# Fitting a minibinder around a leucine on a P-II protein

A leucine sits on a helix of our target, a bacterial P-II family nitrogen regulator, with aspartates on one side and threonines on the other. Together with a second helix, it offers a greasy patch edged with charges. An 88-residue minibinder covers this patch using its helices 3 and 4.

Target: MYYLIIQLYKENFIDDMLLALTTAGIENGTVVDGVNMDNYLNQRVPLFTGLIPNVGEDSEYCKIISSIIDSKKKAENFLKVLKEADIDFEKDNIGRIVLLPAEILADGME

Starting binder: MTPEEQKEKIKGESLEEMLRLARQWLIGLVLNGKPAEDVLEDAFLLYSALKKYIQATSPNPKEDVDKLFKFAASVFKEIKEVAEELAN

The predicted pose of the binder on its target:
Amino acid sequence: MYYLIIQLYKENFIDDMLLALTTAGIENGTVVDGVNMDNYLNQRVPLFTGLIPNVGEDSEYCKIISSIIDSKKKAENFLKVLKEADIDFEKDNIGRIVLLPAEILADGME
Amino acid sequence: MTPEEQKEKIKGESLEEMLRLARQWLIGLVLNGKPAEDVLEDAFLLYSALKKYIQATSPNPKEDVDKLFKFAASVFKEIKEVAEELAN
């Protein structure tokens, strides 16, 4: 068992990620909304924000997608599908993809 | 027909008609026996190509990309359902 985590720094790629995950047979994931840490000061100190123009919405917010998968092959297929669609996390600064070994202790997801 | 050829053929048609033709093509692949996992890959590549096309050409790219995503999600579900029915 593996824990797949996608840190989606550019949240506008969320639809691409959901479809690519589904293509790879990864369907029981969870999406969490977040705020990128580098924008924290701009949100918490509004007077300071007035010195720097607003960045686009895709650089202010993030998504984290997590799913348990039963094989590395599913993660490899997911990466293959992204590559075939010319979606490059490093080249386009989309975010980070992590795969961790995992043990399920309780399973209510099927 | 390749995803690029399909895109060019329906160039200048309404988005709704283009998506309807794309659905017919993808479901036809399943009905003709292509494995669902391979058709899903074809569908994703077509979605990705159409998204780039819409972003480059549409007067309303945000609206049209949203329509494309909803269409793609629906077709993905249909591909899996049709393939499951054929296996029974």

All structures and outcomes here are computed rather than measured, and real binding may differ.

The leucine is target L19, contacted at the start by binder F44, Y47, F69 and F76. Each round mutates the best design so far, called the reference, and is compared with it. Mutations are always on the binder. Both chains have a K80, so watch which is meant.

## Round 1: L40N + F69N + A72Y

With L40N + F69N + A72Y, the predicted verdict is a large impairment. In the reference, binder L40 rests on target T23, binder F69 covers target D15 and L19, and binder A72 just grazes that leucine. The mutant has no reliable bound structure. Two greasy side chains turn polar while a small one turns bulky, and any of these could be responsible.

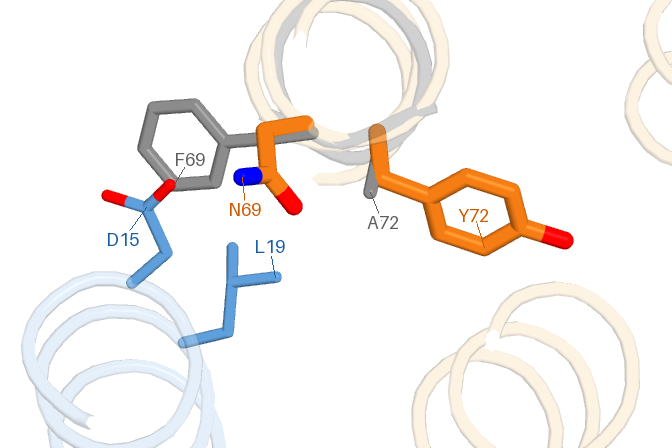
F69N and A72Y near target D15 and L19, laid onto the reference pose, with old side chains gray, new ones orange and target residues blue. In every panel, a dashed line is a polar contact in that particular model; some don't hold up in repeat predictions, and the text doesn't count them.

## Round 2: F44A

If F44A is introduced, binding is expected to weaken sharply. From helix 3, the binder's ring bridges both target helices, touching L19 and A20 on one and V81 and A85 on the other. With only a methyl group left, the binder finds no dependable placement. This single mutation suggests that F44 is a hydrophobic anchor.

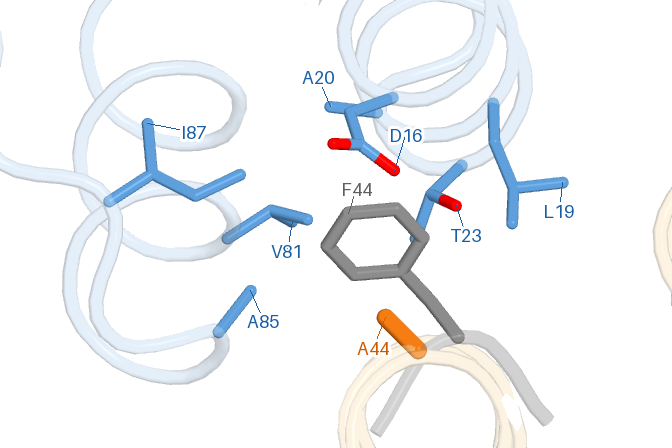
F44A with target D16, L19, A20, T23, V81, A85 and I87.

## Round 3: E41Q + Y47F + F69Y

E41Q + Y47F + F69Y sends predicted binding far below the reference. The swaps look mild, yet the complex becomes uncertain. E41Q removes the charge that pairs with target K80, Y47F deletes the hydroxyl that hydrogen-bonds to target D16, and F69Y adds one near target D15 and L19. Their effects cannot be separated here.

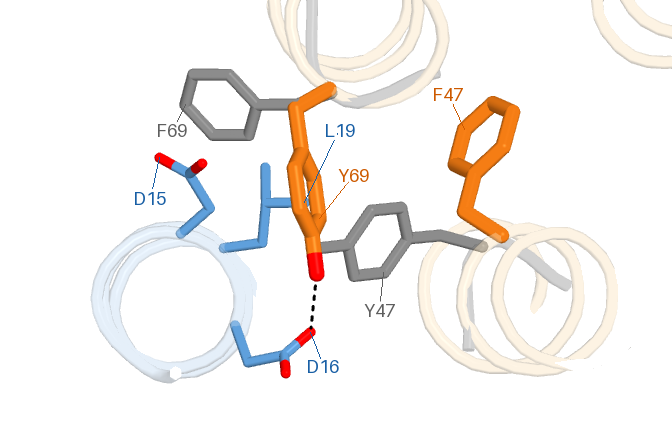
F69Y and Y47F beside target D15, D16 and L19.

## Round 4: L40A + K51I + A72P

In mutant L40A + K51I + A72P, modelled binding is greatly diminished. No convincing pose emerges. Alanine shortens the binder's reach toward target T23, isoleucine cannot replace the salt bridge from binder K51 to target D16, and proline tends to disrupt a helix. All are plausible costs.

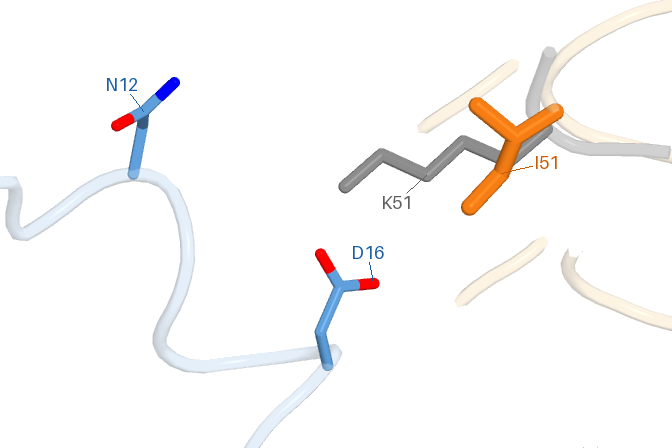
K51I laid onto the reference pose, near target N12 and D16.

## Round 5: F69K + F76V + K80M

The expected effect of F69K + F76V + K80M is much weaker binding. Helix 4 loses both aromatic rings that meet target L19, along with the charge that pairs binder K80 with target E27. The mutant's position on the target is unresolved, so its new contacts are unknown.

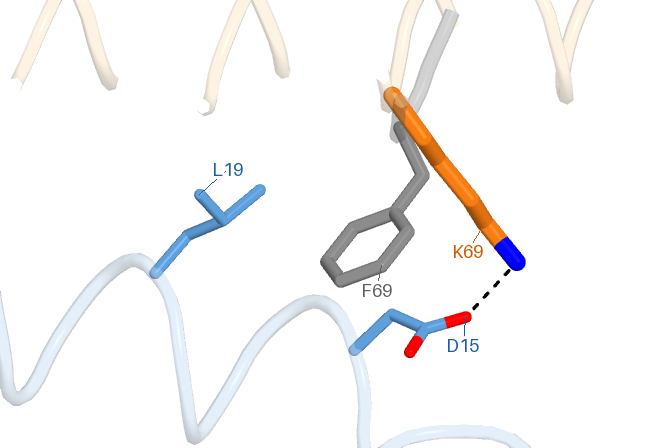
F69K next to target D15 and L19.

## Round 6: F69L

F69L is worth a look, because it is predicted to impair binding. The binder's new leucine still touches target D15 but loses target L19. Being hydrophobic is apparently not enough at this position, where phenylalanine's longer reach seems to matter.

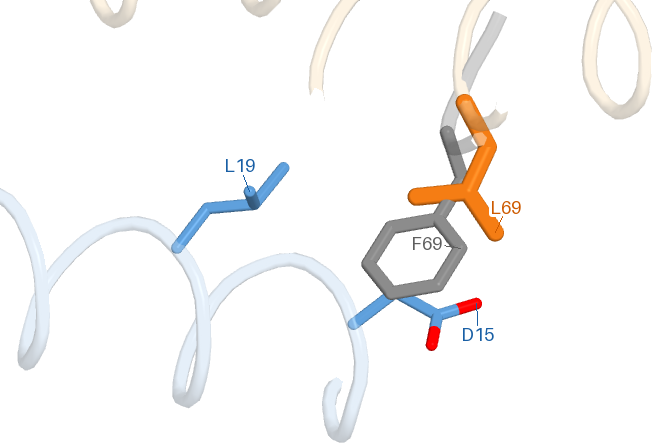
F69L with target D15 and L19.

## Round 7: S48V

With S48V, the predicted verdict is an improvement. The serine on binder helix 3 only brushes target A85, whereas valine settles against it. A salt bridge between binder K52 and target D86 disappears, but the better nonpolar fit seems to outweigh that loss. S48V is carried forward in the new reference.

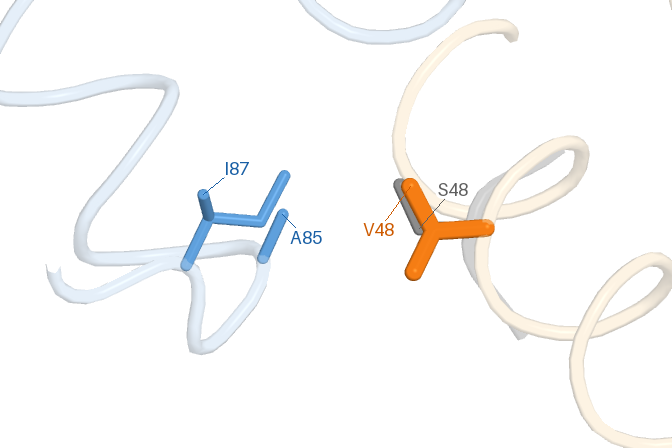
S48V beside target A85 and I87.

## Round 8: Y53D + V75I + F76M

If Y53D + V75I + F76M is introduced, binding is expected to improve. Binder positions 53 and 75 make no lasting target contact before or after. M76 keeps the old ring's contacts with target L19 and T22 but gives up T23, while binder A72 now sits against target L19.

Flexible methionine may let helix 4 settle more snugly, though no mutation can take the credit alone. All three join the reference.

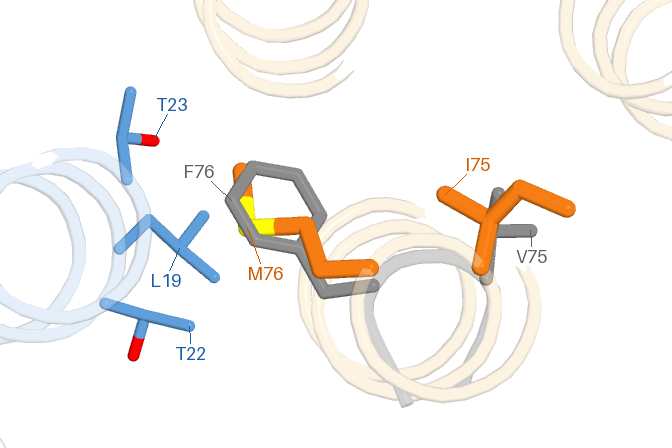
F76M and V75I with target L19, T22 and T23.

## Round 9: L45S + F69S + K80A

L45S + F69S + K80A brings predicted binding down from the reference. Binder position 45 lets go of target E84 and A85, and binder position 80 loses its salt bridge to target E27. The new S69 hydrogen-bonds to target D15 but no longer reaches L19. That bond does not appear to repay the combined losses.

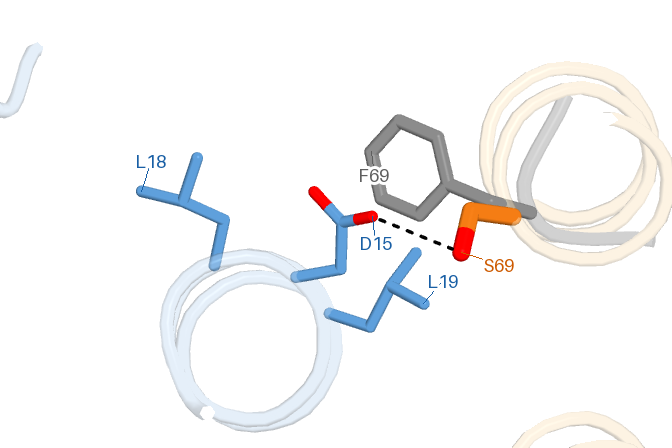
F69S near target D15, L18 and L19.

## Round 10: L40Y + F44Y + A73S

In mutant L40Y + F44Y + A73S, modelled binding is diminished. Binder Y40 still meets target T23, and binder S73, like the alanine, only skims target L19.

By now the reference's F44 also reaches target D16 and I87. Tyrosine loses I87, picks up T23 and hydrogen-bonds to the backbone of D16. A hydroxyl may be awkward in this greasy hollow, but the contacts do not clearly explain the decline.

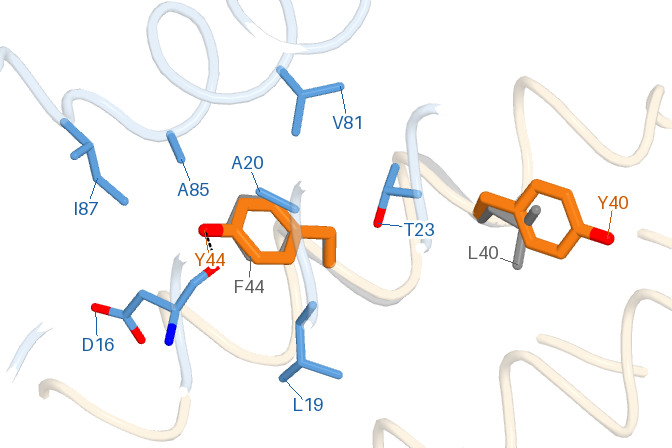
F44Y and L40Y with target D16, L19, A20, T23, V81, A85 and I87.

## Round 11: A72R

The expected effect of A72R is much weaker binding. Arginine keeps contact with target L19 and adds a hydrogen bond to target T23, but its neighbors suffer. Binder L40 loses T23, binder M76 loses L19, and binder F44 trades D16 for T23. The long, charged side chain probably crowds a spot that alanine fits neatly.

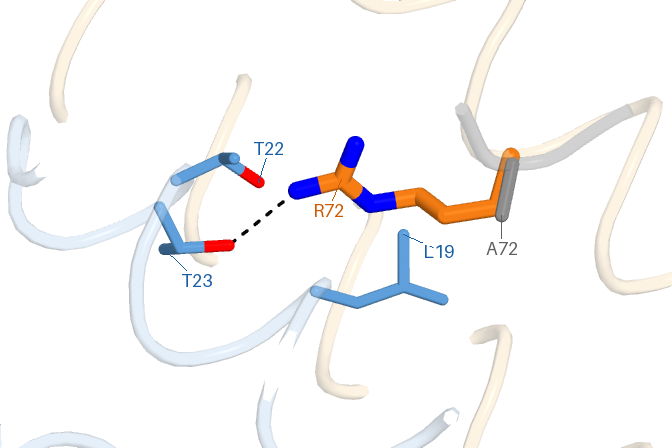
A72R among target L19, T22 and T23.

## Round 12: E41A

E41A is worth a look, because it leaves predicted binding about the same. The binder's glutamate lies against target T23 and V81 and forms a salt bridge with target K80, while alanine retains only a faint touch on V81. The glutamate also sits near the like-charged target E84, so attraction and repulsion may roughly cancel. The reference keeps E41.

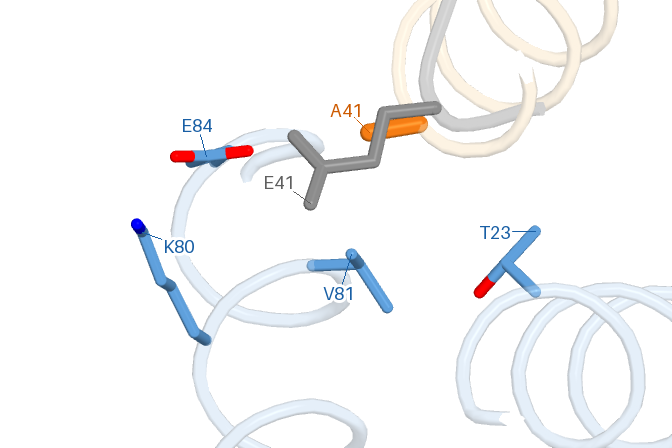
E41A with target T23, K80, V81 and E84.

## Round 13: F69Q + A72N + K80R

With F69Q + A72N + K80R, the predicted verdict is a large impairment. Binder Q69 hydrogen-bonds to target D15 but leaves L19, which binder N72 still touches. Binder R80 keeps the salt bridge to target E27 and adds a hydrogen bond to the backbone of target T22.

As in round 11, binder L40, F44 and M76 lose contacts with target T23, D16 and L19, respectively. Enlarging position 72 is a shared suspect, though losing F69 probably contributes too.

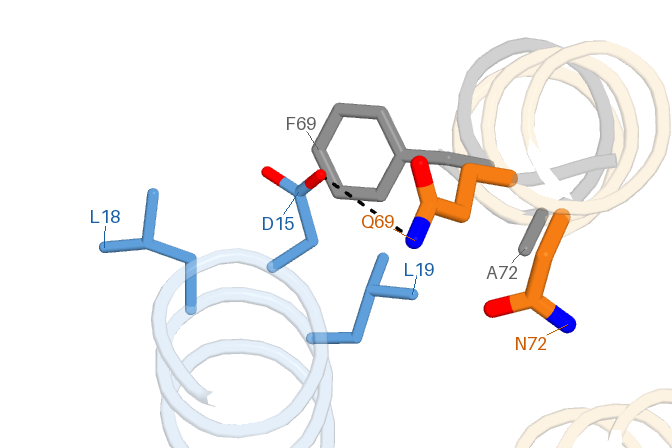
F69Q and A72N near target D15, L18 and L19.

## Round 14: F44R + L45V + K80F

If F44R + L45V + K80F is introduced, binding is expected to weaken sharply. No trustworthy complex results. Arginine brings a charge to the binder's hydrophobic anchor, a likely problem given round 2. Valine also shortens the side chain facing target E84 and A85, and phenylalanine cannot form a salt bridge with target E27.

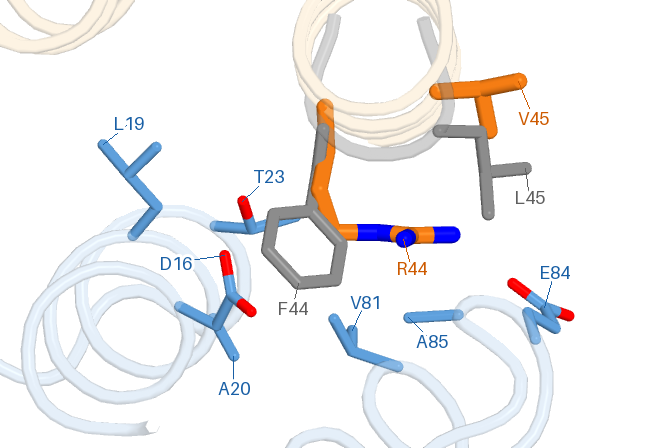
F44R and L45V with target D16, L19, A20, T23, V81, E84 and A85.

## Round 15: L45Y + K51H + K80L

L45Y + K51H + K80L puts predicted binding far below the reference. Binder Y45 preserves leucine's contacts with target E84 and A85 and adds a hydrogen bond to E84. However, binder H51 hardly reaches target D16, and binder L80 has no steady partner. Losing the salt bridges to target D16 and E27 together is a plausible cause.

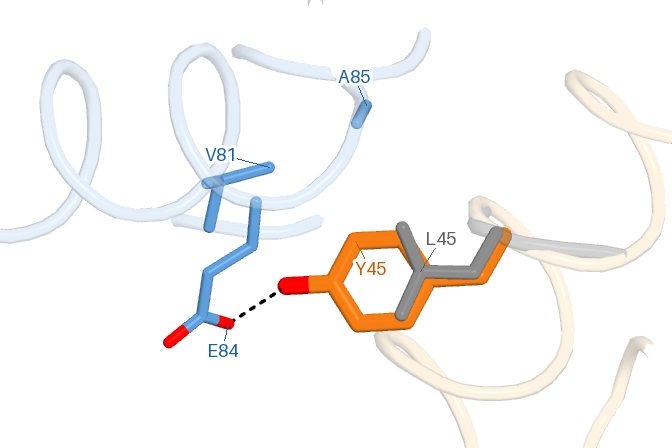
L45Y beside target V81, E84 and A85.

## Round 16: F69K

In mutant F69K, modelled binding is greatly diminished. The binder's lysine forms a salt bridge with target D15 but abandons target L19, while binder F44 gains contact with target T23. With no other mutation involved, this suggests that pairing with the aspartate is a poor exchange for covering the leucine.

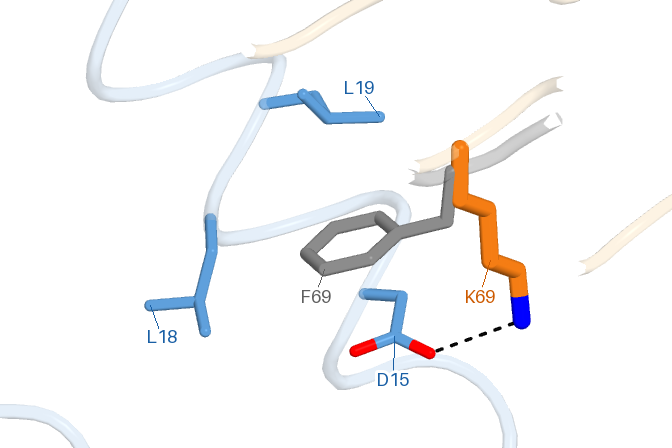
F69K with target D15, L18 and L19.

## Round 17: E41Y + V48R + K51F

The expected effect of E41Y + V48R + K51F is much weaker binding. The binder cannot be placed with any certainty. Arginine replaces the compact valine facing target A85, and aromatic rings replace the charges paired with target K80 and D16. Since position 41 tolerates alanine, its lost charge alone is an unlikely explanation, although tyrosine's bulk could matter.

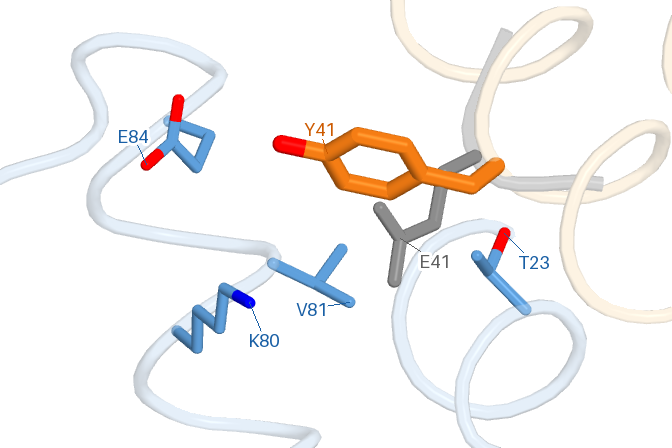
E41Y near target T23, K80, V81 and E84.

## The final design

The best design comes from round 8 and carries S48V + Y53D + V75I + F76M. It has a confidently modelled interface and is predicted to bind far better than the starting binder.

Final binder: MTPEEQKEKIKGESLEEMLRLARQWLIGLVLNGKPAEDVLEDAFLLYVALKKDIQATSPNPKEDVDKLFKFAASIMKEIKEVAEELAN

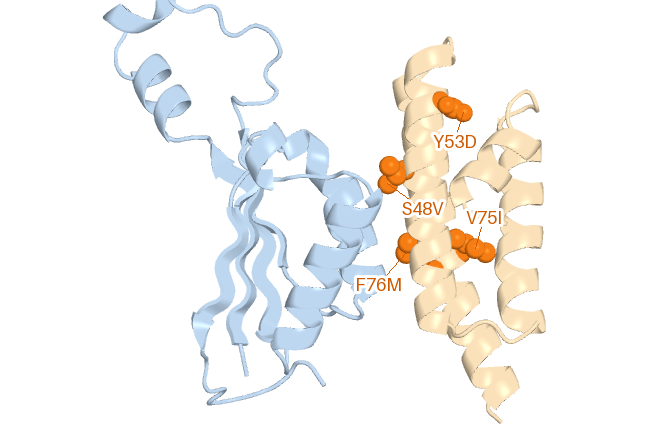
The final complex, with the target pale blue, the binder pale orange and side chains that differ from the start as orange spheres.

## What this target wants

The predictions favor a close hydrophobic fit around target L19 and across to V81 and A85. On the binder, that means phenylalanine at 44 to span the target's helices, phenylalanine at 69 to reach L19, a small alanine at 72, and valine at 48 against A85. L40, L45 and M76 complete this surface, though none is tested alone.

At the edges, the favored design pairs binder Y47 and K51 with target D16, and binder K80 with target E27. These too are changed only in combinations, so their individual worth is uncertain. The salt bridge from binder E41 appears dispensable.

The predictions argue against shrinking the anchor at 44, crowding position 72, or giving up contact with target L19 to gain a hydrogen bond or salt bridge.